# An antibody Fv against a methyltransferase DNA-binding domain

The target is the methylated-DNA-[protein]-cysteine S-methyltransferase DNA binding domain-containing protein from Gammaproteobacteria.

Target sequence: MTDRTVFYQTLAGIPQGYYTSYGRLADLCGVHVRQVQAWLRTLPRDTELPWFRIINSQRKITEHPGAPRQYQRLAEEGLIPDDRGRFPLDRYWPTSAPAGQNIKETQVRS

Starting Fv, numbered sequentially along each chain: VH: QVQLKQSGPGLVQPGGSLSITCTVSGFSLTSYDVHWVRQSPGKGLEWLGVITDLGSTAYNTPFTSRLSINKDNSKSQVFFKMNSLQSNDTAIYYCARDNGPIYYNIDYWGQGTLVTVSA VL: DIQMTQSPVILSVSPGERVSFSCRASQSIDDVLHWYQQRTNGSPRLLIKYADILESGIPSRFSGSGSGTDFTLSINSVESEDIADYYCQQGDGTKATFGAGTKLELK

Computed backbone of the complex, before any changes:
Amino acid sequence: MTDRTVFYQTLAGIPQGYYTSYGRLADLCGVHVRQVQAWLRTLPRDTELPWFRIINSQRKITEHPGAPRQYQRLAEEGLIPDDRGRFPLDRYWPTSAPAGQNIKETQVRS
Amino acid sequence: QVQLKQSGPGLVQPGGSLSITCTVSGFSLTSYDVHWVRQSPGKGLEWLGVITDLGSTAYNTPFTSRLSINKDNSKSQVFFKMNSLQSNDTAIYYCARDNGPIYYNIDYWGQGTLVTVSA
Amino acid sequence: DIQMTQSPVILSVSPGERVSFSCRASQSIDDVLHWYQQRTNGSPRLLIKYADILESGIPSRFSGSGSGTDFTLSINSVESEDIADYYCQQGDGTKATFGAGTKLELK
Repeated sequence: MTDRTVFYQTLAGIPQGYYTSYGRLADLCGVHVRQVQAWLRTLPRDTELPWFRIINSQRKITEHPGAPRQYQRLAEEGLIPDDRGRFPLDRYWPTSAPAGQNIKETQVRS
Repeated sequence: QVQLKQSGPGLVQPGGSLSITCTVSGFSLTSYDVHWVRQSPGKGLEWLGVITDLGSTAYNTPFTSRLSINKDNSKSQVFFKMNSLQSNDTAIYYCARDNGPIYYNIDYWGQGTLVTVSA
Repeated sequence: DIQMTQSPVILSVSPGERVSFSCRASQSIDDVLHWYQQRTNGSPRLLIKYADILESGIPSRFSGSGSGTDFTLSINSVESEDIADYYCQQGDGTKATFGAGTKLELK
């Protein structure tokens, strides 16, 4: 009940021009990734929630029926993948991930 | 009310072309995808392709060379055209709406168009 | 392509009995499995979406279960209006694929 409300609020809170992963969204919502996946796929077509801002942990769009629409919606926000299909690391939200101590310093380039 | 109404039945000679118009109401073609599926006694339900809200298309592999799906958003019409029909293309052809932004989730179907390819 | 196998081909039951339809996918499709009813001379009608979610307006005697590769549609008390063909369809792949169907008939 409250878990699904937290999911809606968290999803809606991903800023335009940014994206996150299924795993990070699950962490932010305090649920298993399978629950986030189930909630995303049952969203109605007319949703205003930014479902398209969720990609995999490798920063790629997973092959699925809505992938062309997802590419288009992200491109409209200035998010273009590289030639390997990876989206820009500096747009991976939140830009300051929760504490993971030493590894965070080596991942930050800007 | 969501409705998909299809143009009437067709008789096609071998090697001929098939055209079906799907007129939709109760939703906008700028907001929903439309699939085409056919049904025959030999192969059952067979997915043919989809046209998205943005106008892009995907076709099932056996049909890529002879199938064309187009639409006119302002007229609420989707156009299905298939060339080079043979007797095994005899089927009921459906247009159907997709309600899923991520995965296919077909929810409303047209009434079907019977297409007979004479031997 | 993802193949969908339905069994049995025909189910014959008495009114009021519980009936179950089986659908198997050739690879995992998580829960992206939909069930359709088709009455004679009718178009397919969505009953269950995403394995276990009842479509609006569908009677509560219908239910679905399963995930991965094995899925079940159940009618807990069959009524005469339930005489139809039943199809499963996967929506996980870039191509939709359907099972061959199960015919429900009353004794």

All structures and changes in binding described here are computed, not measured.

## Heavy CDR-H3 and its neighbours

The first mutant combines heavy Y104F and light Y50H. The predicted verdict is a loss. In the starting design, which serves as the parent sequence, heavy Tyr104 rests against target Pro65. Light Tyr50, in CDR-L2, lies against target Arg41 and Thr42 and hydrogen-bonds to the Arg41 backbone. The shorter histidine may not reach that backbone, but the mutant cannot be placed reliably on the target, and either substitution could be responsible.

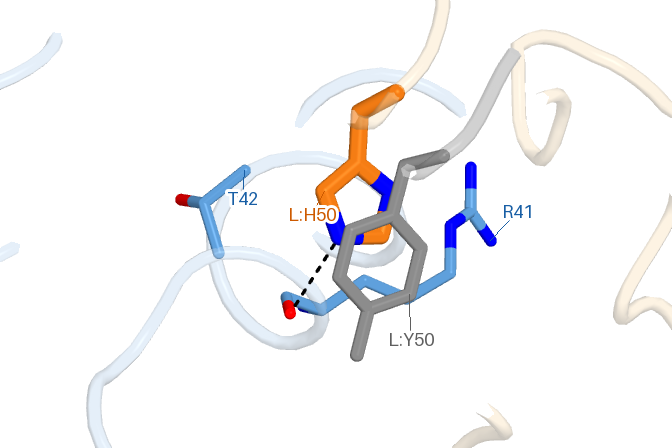
Light Y50H beside target Arg41 and Thr42, with the old side chain gray, the new one orange and target residues blue. These views use one predicted model apiece and draw its polar contacts as dashes; only those that persist from model to model count as bonds in the text.

The mutant with heavy N99S and I102L behaves in the model as a compromised binder. Both sites are in CDR-H3. Asn99 makes a backbone-to-backbone hydrogen bond with target Arg45, while Ile102 nestles against target Leu40, Trp51 and His64 and bonds through its backbone to His64 and Gly66. Leucine branches differently and might fit less well, though the new binding geometry is unresolved.

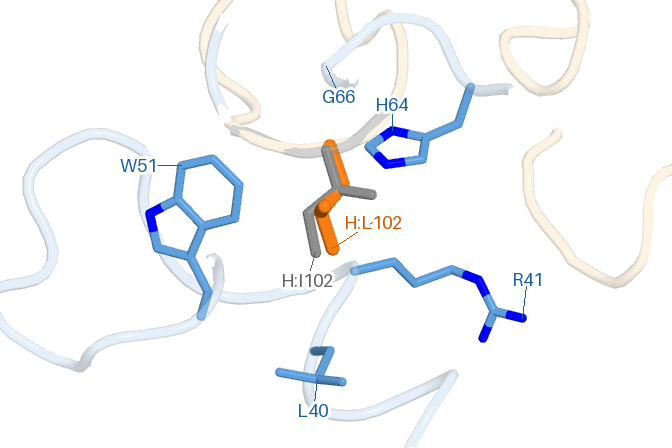
Heavy I102L among target Leu40, Arg41, Trp51, His64 and Gly66.

With heavy N99F alone, the Fv is predicted to bind far less tightly than the parent sequence, and no dependable complex emerges. Phenylalanine has the same backbone atoms to offer target Arg45, so the likely problem is indirect: replacing a small polar amide with a bulky ring may disturb the shape of CDR-H3.

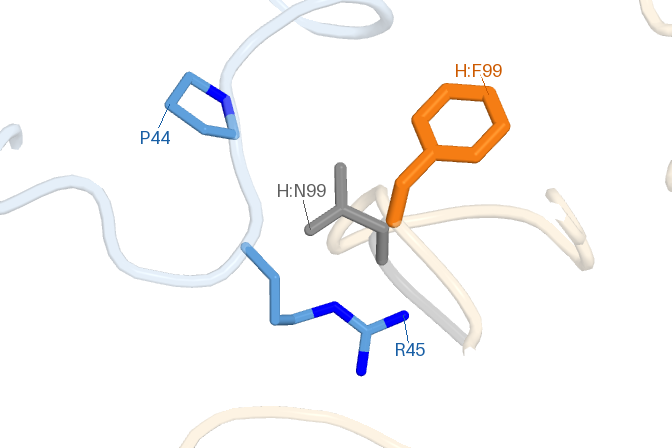
Heavy N99F near target Pro44 and Arg45.

Applied together, heavy P101E and Y104K are predicted to be highly detrimental. Pro101 sits against target Arg45 and Trp51, with its backbone hydrogen-bonded to Arg69, and Tyr104 covers target Pro65. Flexible, charged side chains are plausibly poor replacements for these rings, even with arginines nearby. The mutant's own contacts are uncertain.

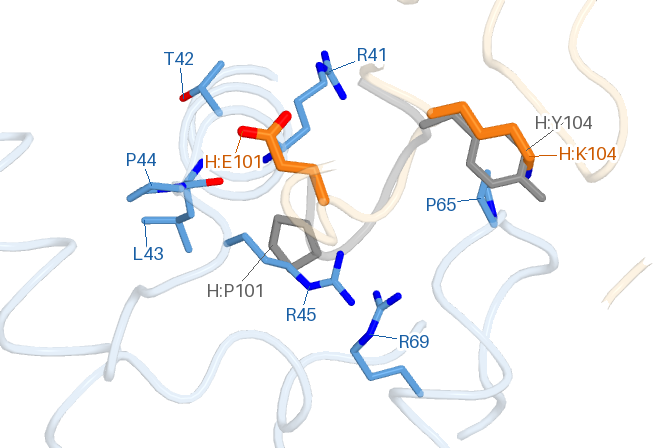
Heavy P101E and Y104K, laid onto the parent's pose, near target Arg41, Arg45, Pro65 and Arg69.

Heavy S31V, G100L and Y103T come next, and the computed verdict is a large loss. Ser31 in CDR-H1 only grazes target Arg45, and Gly100 brushes Arg45 and Arg69, whereas Tyr103 lies across target Arg41, His64 and Pro65. Leucine may crowd the loop where glycine has no side chain, and threonine removes an aromatic surface. Without a trustworthy structure, both explanations remain tentative.

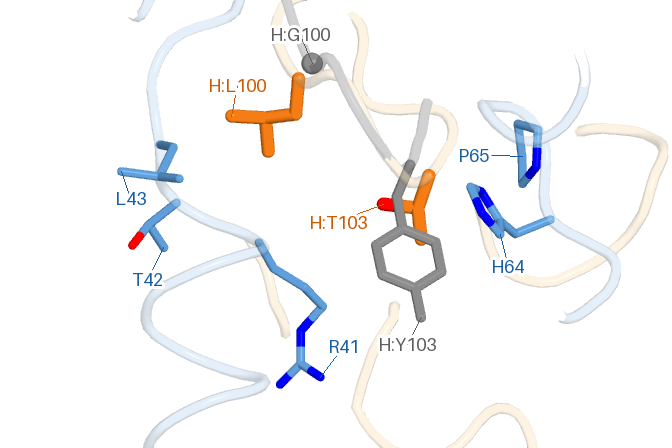
Heavy G100L and Y103T with target Arg41, Thr42, Leu43, His64 and Pro65.

## The loops facing the target's arginines

The mutant carrying light D31E and G93W is modelled as about equivalent to the parent sequence. Asp31 in CDR-L1 leans on target Arg41 and forms a salt bridge with it. Glutamate gives up the close packing but keeps the bridge, suggesting some tolerance in the length of the acid. In CDR-L3, tryptophan makes no more of target Pro65 than the glancing contact glycine has. Neither substitution is kept.

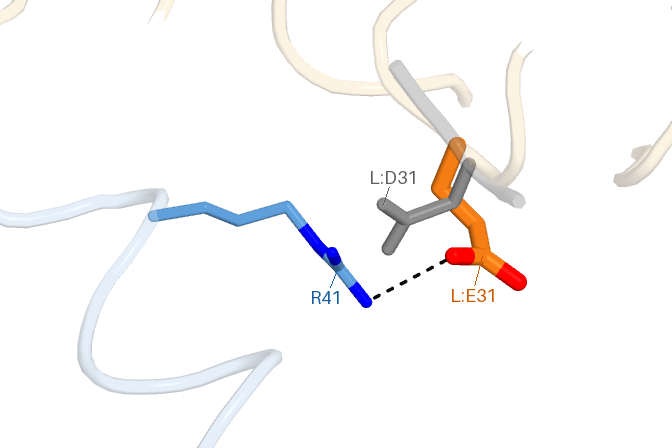
Light D31E next to target Arg41.

With heavy D33Q, heavy L54Y and light I53H, the Fv is expected to bind much more weakly. In the parent sequence, heavy Asp33 in CDR-H1 forms salt bridges with target Arg45 and Arg69, heavy Leu54 in CDR-H2 meets target Gln72, and light Ile53 meets target Thr42. Neutral glutamine cannot replace that charge pairing, a plausible cause, although the mutant's position on the target is unclear.

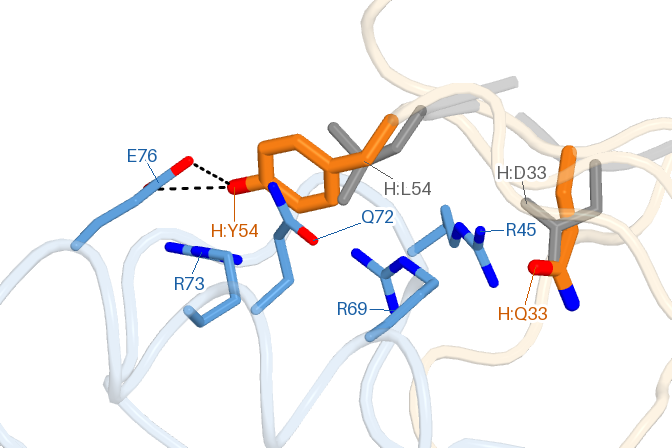
Heavy L54Y and D33Q near target Arg45, Arg69 and Gln72.

Heavy L54P with N99S is predicted to be strongly unfavorable and yields no credible complex. Proline removes the leucine that touches helical target Gln72 and constrains the CDR-H2 backbone. Serine again replaces the asparagine beside target Arg45. Both mutants containing N99S fare poorly, but each carries another substitution.

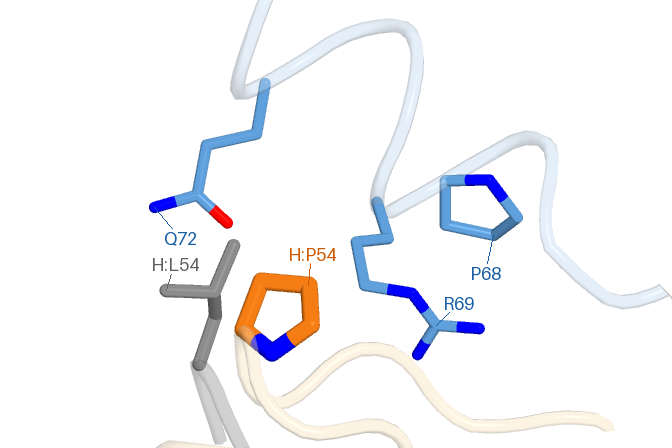
Heavy L54P facing target Pro68, Arg69 and Gln72.

For heavy Y32F with light D31E and I53P, the predicted verdict is a loss. Heavy Tyr32, which lies against target Arg45, loses its hydroxyl, and proline replaces the light isoleucine next to target Thr42. The new contacts cannot be established. Since D31E kept its salt bridge to target Arg41 in an earlier, neutral mutant, suspicion falls more on the other two.

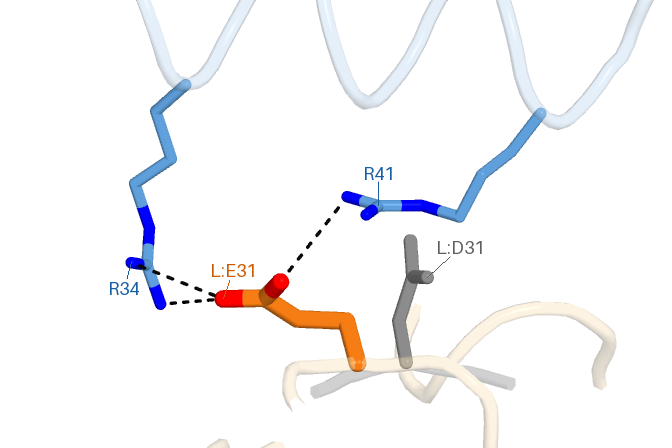
Light D31E near target Arg34 and Arg41.

The heavy D53N and N99I mutant behaves in the model as a severely compromised binder, with no well-defined placement. Asp53 in CDR-H2 pairs with target Arg69, and asparagine preserves its shape but not its charge. Isoleucine also puts a hydrophobic side chain at position 99, where phenylalanine alone does badly, so the cost of losing the acid cannot be separated out.

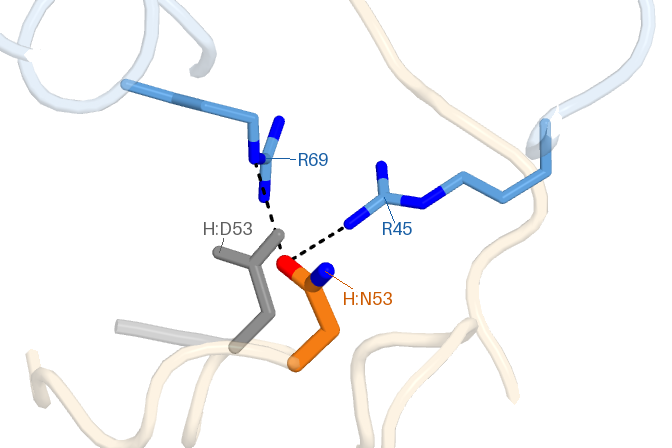
Heavy D53N near target Arg45 and Arg69.

## CDR-H3 along target Arg41, Trp51 and Pro65

With heavy Y103H and light G93R, the Fv is predicted to bind more tightly than the parent sequence. Where Tyr103 spans target Arg41, His64 and Pro65, the smaller histidine ring contacts just Arg41 in this model. Light Arg93, like glycine, only skims target Pro65. These contacts do not explain the gain. Both substitutions enter the parent sequence.

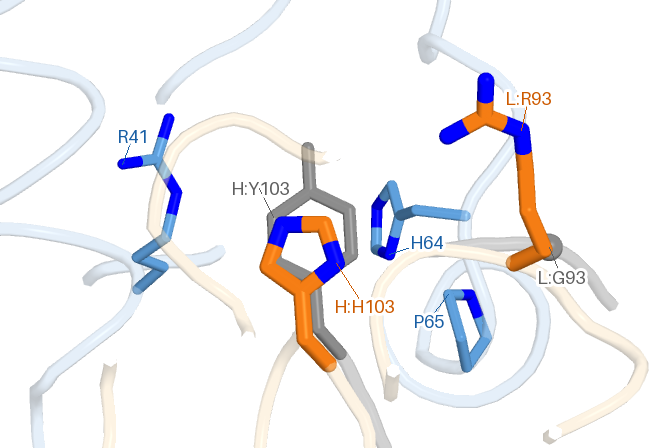
Heavy Y103H and light G93R with target Arg41, His64 and Pro65.

Applied to this new parent, heavy A58S and P101V are predicted to be beneficial. Position 58 in CDR-H2 has no steady contact with the target as either residue. Valine keeps proline's packing against target Arg45 and Trp51 but loses Leu43, Pro44 and the backbone hydrogen bond to Arg69, while heavy Ile102 gains contact with target Arg41. A compact hydrophobic residue without proline's ring may let the loop settle differently, though serine could contribute too. Both are carried forward.

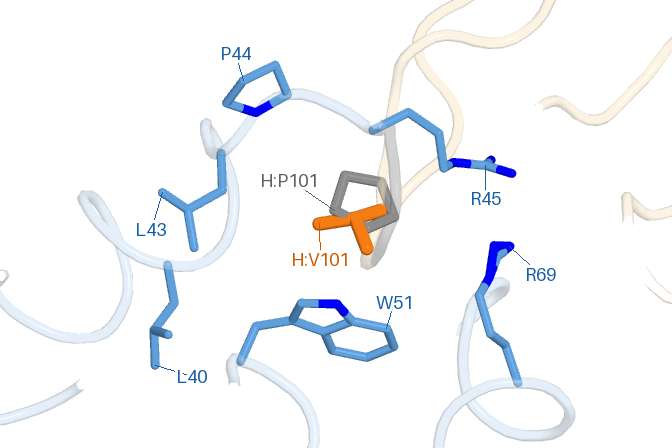
Heavy P101V among target Leu40, Leu43, Pro44, Arg45, Trp51 and Arg69.

Heavy L54T, V101M and Y104S receive a computed verdict of a large loss. Thr54 adds target Arg69 to its Gln72 contact, and Ser104 still meets target Pro65. Met101 reaches beyond target Arg45 and Trp51 to Leu43 and Thr47, and its backbone bonds to Arg69.

Elsewhere, heavy Asp98 and Gly100 gain backbone hydrogen bonds, but heavy Asn99 loses its bond to target Arg45, light Tyr50 loses its bond to target Arg41, and heavy Ile102 leaves Arg41. The new contacts may come at the price of a less favorable overall fit.

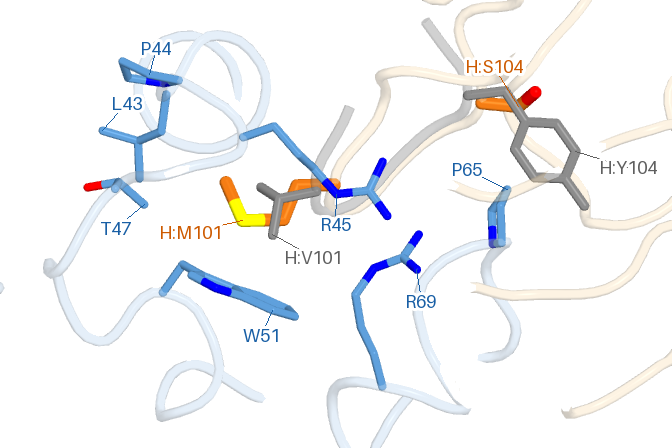
Heavy V101M and Y104S near target Leu43, Arg45, Thr47, Trp51, Pro65 and Arg69.

## Around target Arg45 and Arg69

The single mutant heavy D98W behaves in the model as an improved binder and becomes the parent sequence. Both residues at this CDR-H3 position make only marginal contact with target Arg45. The differences lie elsewhere: heavy Tyr32 now touches and hydrogen-bonds to target Asp46, while heavy Leu54 leaves target Gln72 and heavy Asn99 loses its backbone bond to Arg45. The benefit is probably indirect, perhaps from reshaping the neighbouring loops or removing a poorly placed charge.

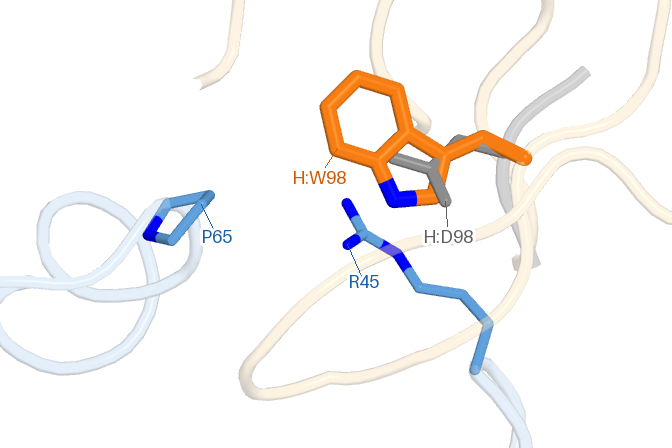
Heavy D98W with target Arg45 and Pro65.

With heavy T52D, W98F and I102M, predicted binding is tighter than that of the parent sequence. Thr52 in CDR-H2 has no stable target contact, whereas aspartate forms a salt bridge with target Arg69. Phe98 stays at the fringe of target Arg45. Met102 trades target Leu40 and Arg41 for Tyr22, retaining Trp51, His64 and the backbone bonds to His64 and Gly66. The added charge pair and methionine's flexible reach are both plausible contributors, and all three substitutions are kept.

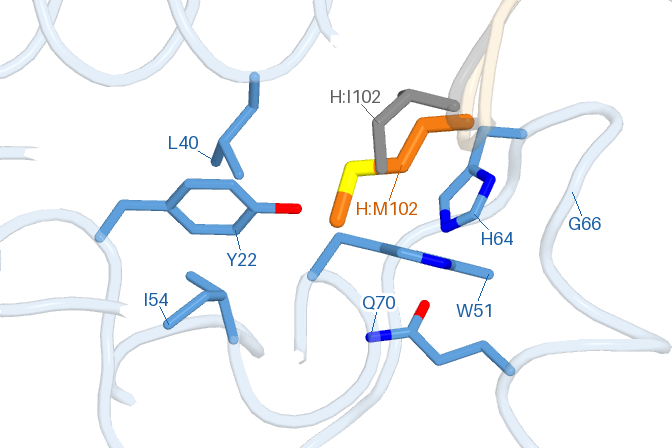
Heavy I102M among target Tyr22, Leu40, Trp51, His64 and Gly66.

Together, heavy D33H, heavy Y104V and light R93G are predicted to be very damaging. They remove the acid paired with target Arg45, the ring against target Pro65 and the light arginine at the edge of that proline. The resulting complex is too uncertain to read, but as with D33Q, a large loss accompanies removal of the negative charge at heavy position 33.

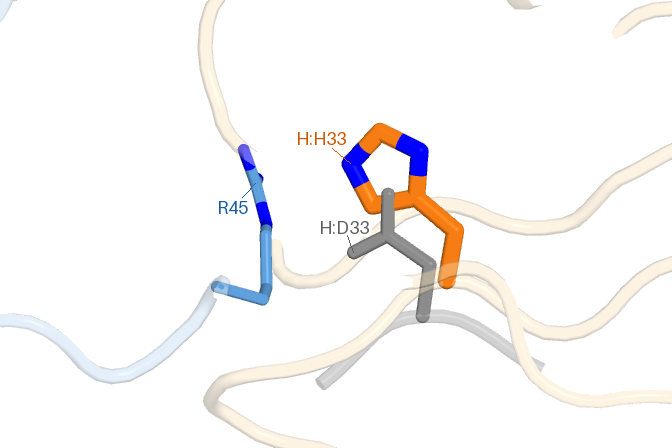
Heavy D33H beside target Arg45.

For heavy F98Y, heavy G100A and light D31Y, the predicted verdict is a large loss. Tyr98 remains peripheral to target Arg45, and Ala100, like glycine, only brushes that stretch of the target. Light Tyr31 lies against target Arg34, giving up aspartate's salt bridge to Arg41, and heavy His103 loses a contact it has by now formed with target His64. The broken salt bridge is a likely cause, though it is not tested alone.

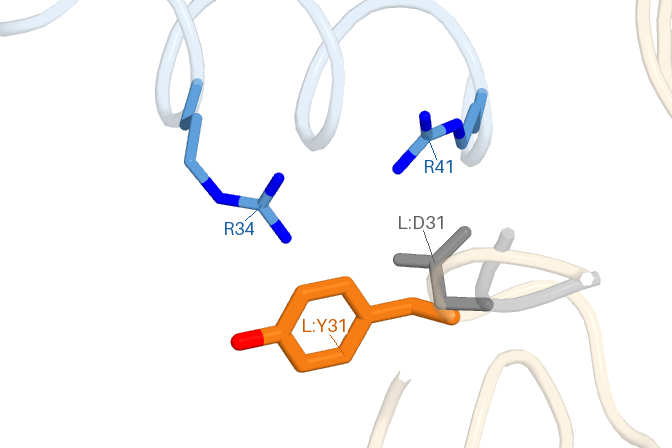
Light D31Y with target Arg34 and Arg41.

The mutant with heavy N99G, heavy H103Y and light R93G is modelled as a badly compromised binder, and its placement is unreliable. In the current parent sequence, Asn99 hydrogen-bonds to the backbone of target Arg45, and His103 rests on target His64 and Pro65. Glycine removes the asparagine side chain and may loosen the loop. The other two substitutions undo an earlier predicted gain, so the loss may have several sources.

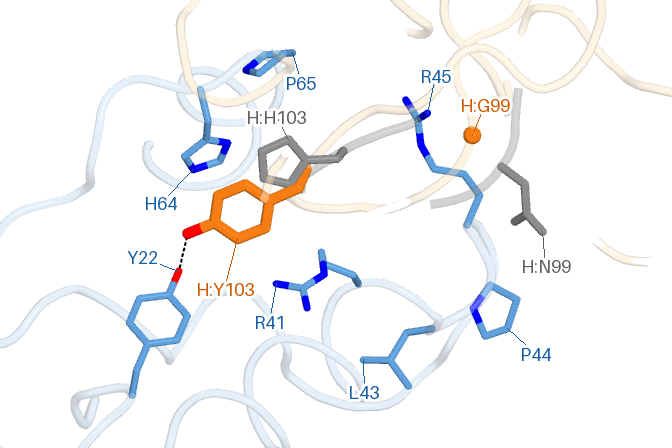
Heavy H103Y and N99G near target Arg41, Arg45, His64 and Pro65.

## What the target wants from a binder

The best design carries heavy T52D, A58S, D98F, P101V, I102M and Y103H, together with light G93R. It is predicted to bind far better than the starting Fv, and its interface is modelled with confidence.

Final sequence: VH: QVQLKQSGPGLVQPGGSLSITCTVSGFSLTSYDVHWVRQSPGKGLEWLGVIDDLGSTSYNTPFTSRLSINKDNSKSQVFFKMNSLQSNDTAIYYCARFNGVMHYNIDYWGQGTLVTVSA VL: DIQMTQSPVILSVSPGERVSFSCRASQSIDDVLHWYQQRTNGSPRLLIKYADILESGIPSRFSGSGSGTDFTLSINSVESEDIADYYCQQGDRTKATFGAGTKLELK

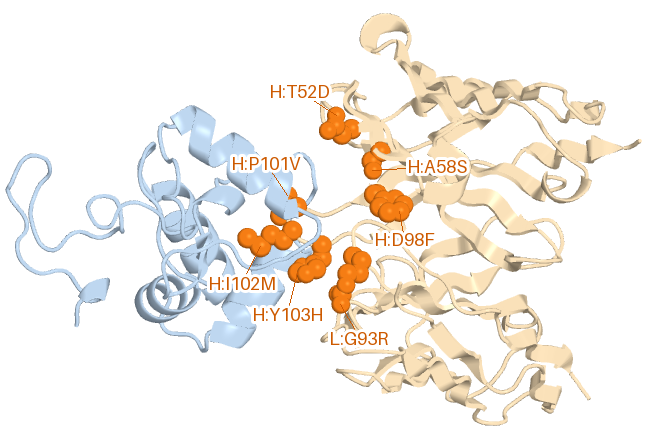
The whole final complex, with the target pale blue, the binder pale orange and side chains that differ from the start as orange spheres.

The predictions favor acids facing the target's arginines: heavy Asp33 at Arg45, heavy Asp52 at Arg69, heavy Asp53 at both, and light Asp31 at Arg41, where glutamate also seems tolerated. Tyrosines add packing and hydrogen bonds, with heavy Tyr32 at target Arg45 and Asp46 and light Tyr50 at target Arg41.

In CDR-H3, they favor hydrophobic side chains against target Trp51: compact Val101, and flexible Met102, which also reaches target Tyr22 and bonds through its backbone to His64 and Gly66. The rings of His103 and Tyr104 cover target Pro65. Position 98 does well with tryptophan or phenylalanine, despite little direct contact.

The models argue against neutralizing the interface acids, putting a bulky hydrophobic residue in place of heavy Asn99, or adding proline at heavy 54 or light 53. Every mutant that replaces heavy Asn99, Gly100 or Tyr104 also fares worse. Only N99F and D98W are tested alone, so the other preferences are inferences from combined substitutions.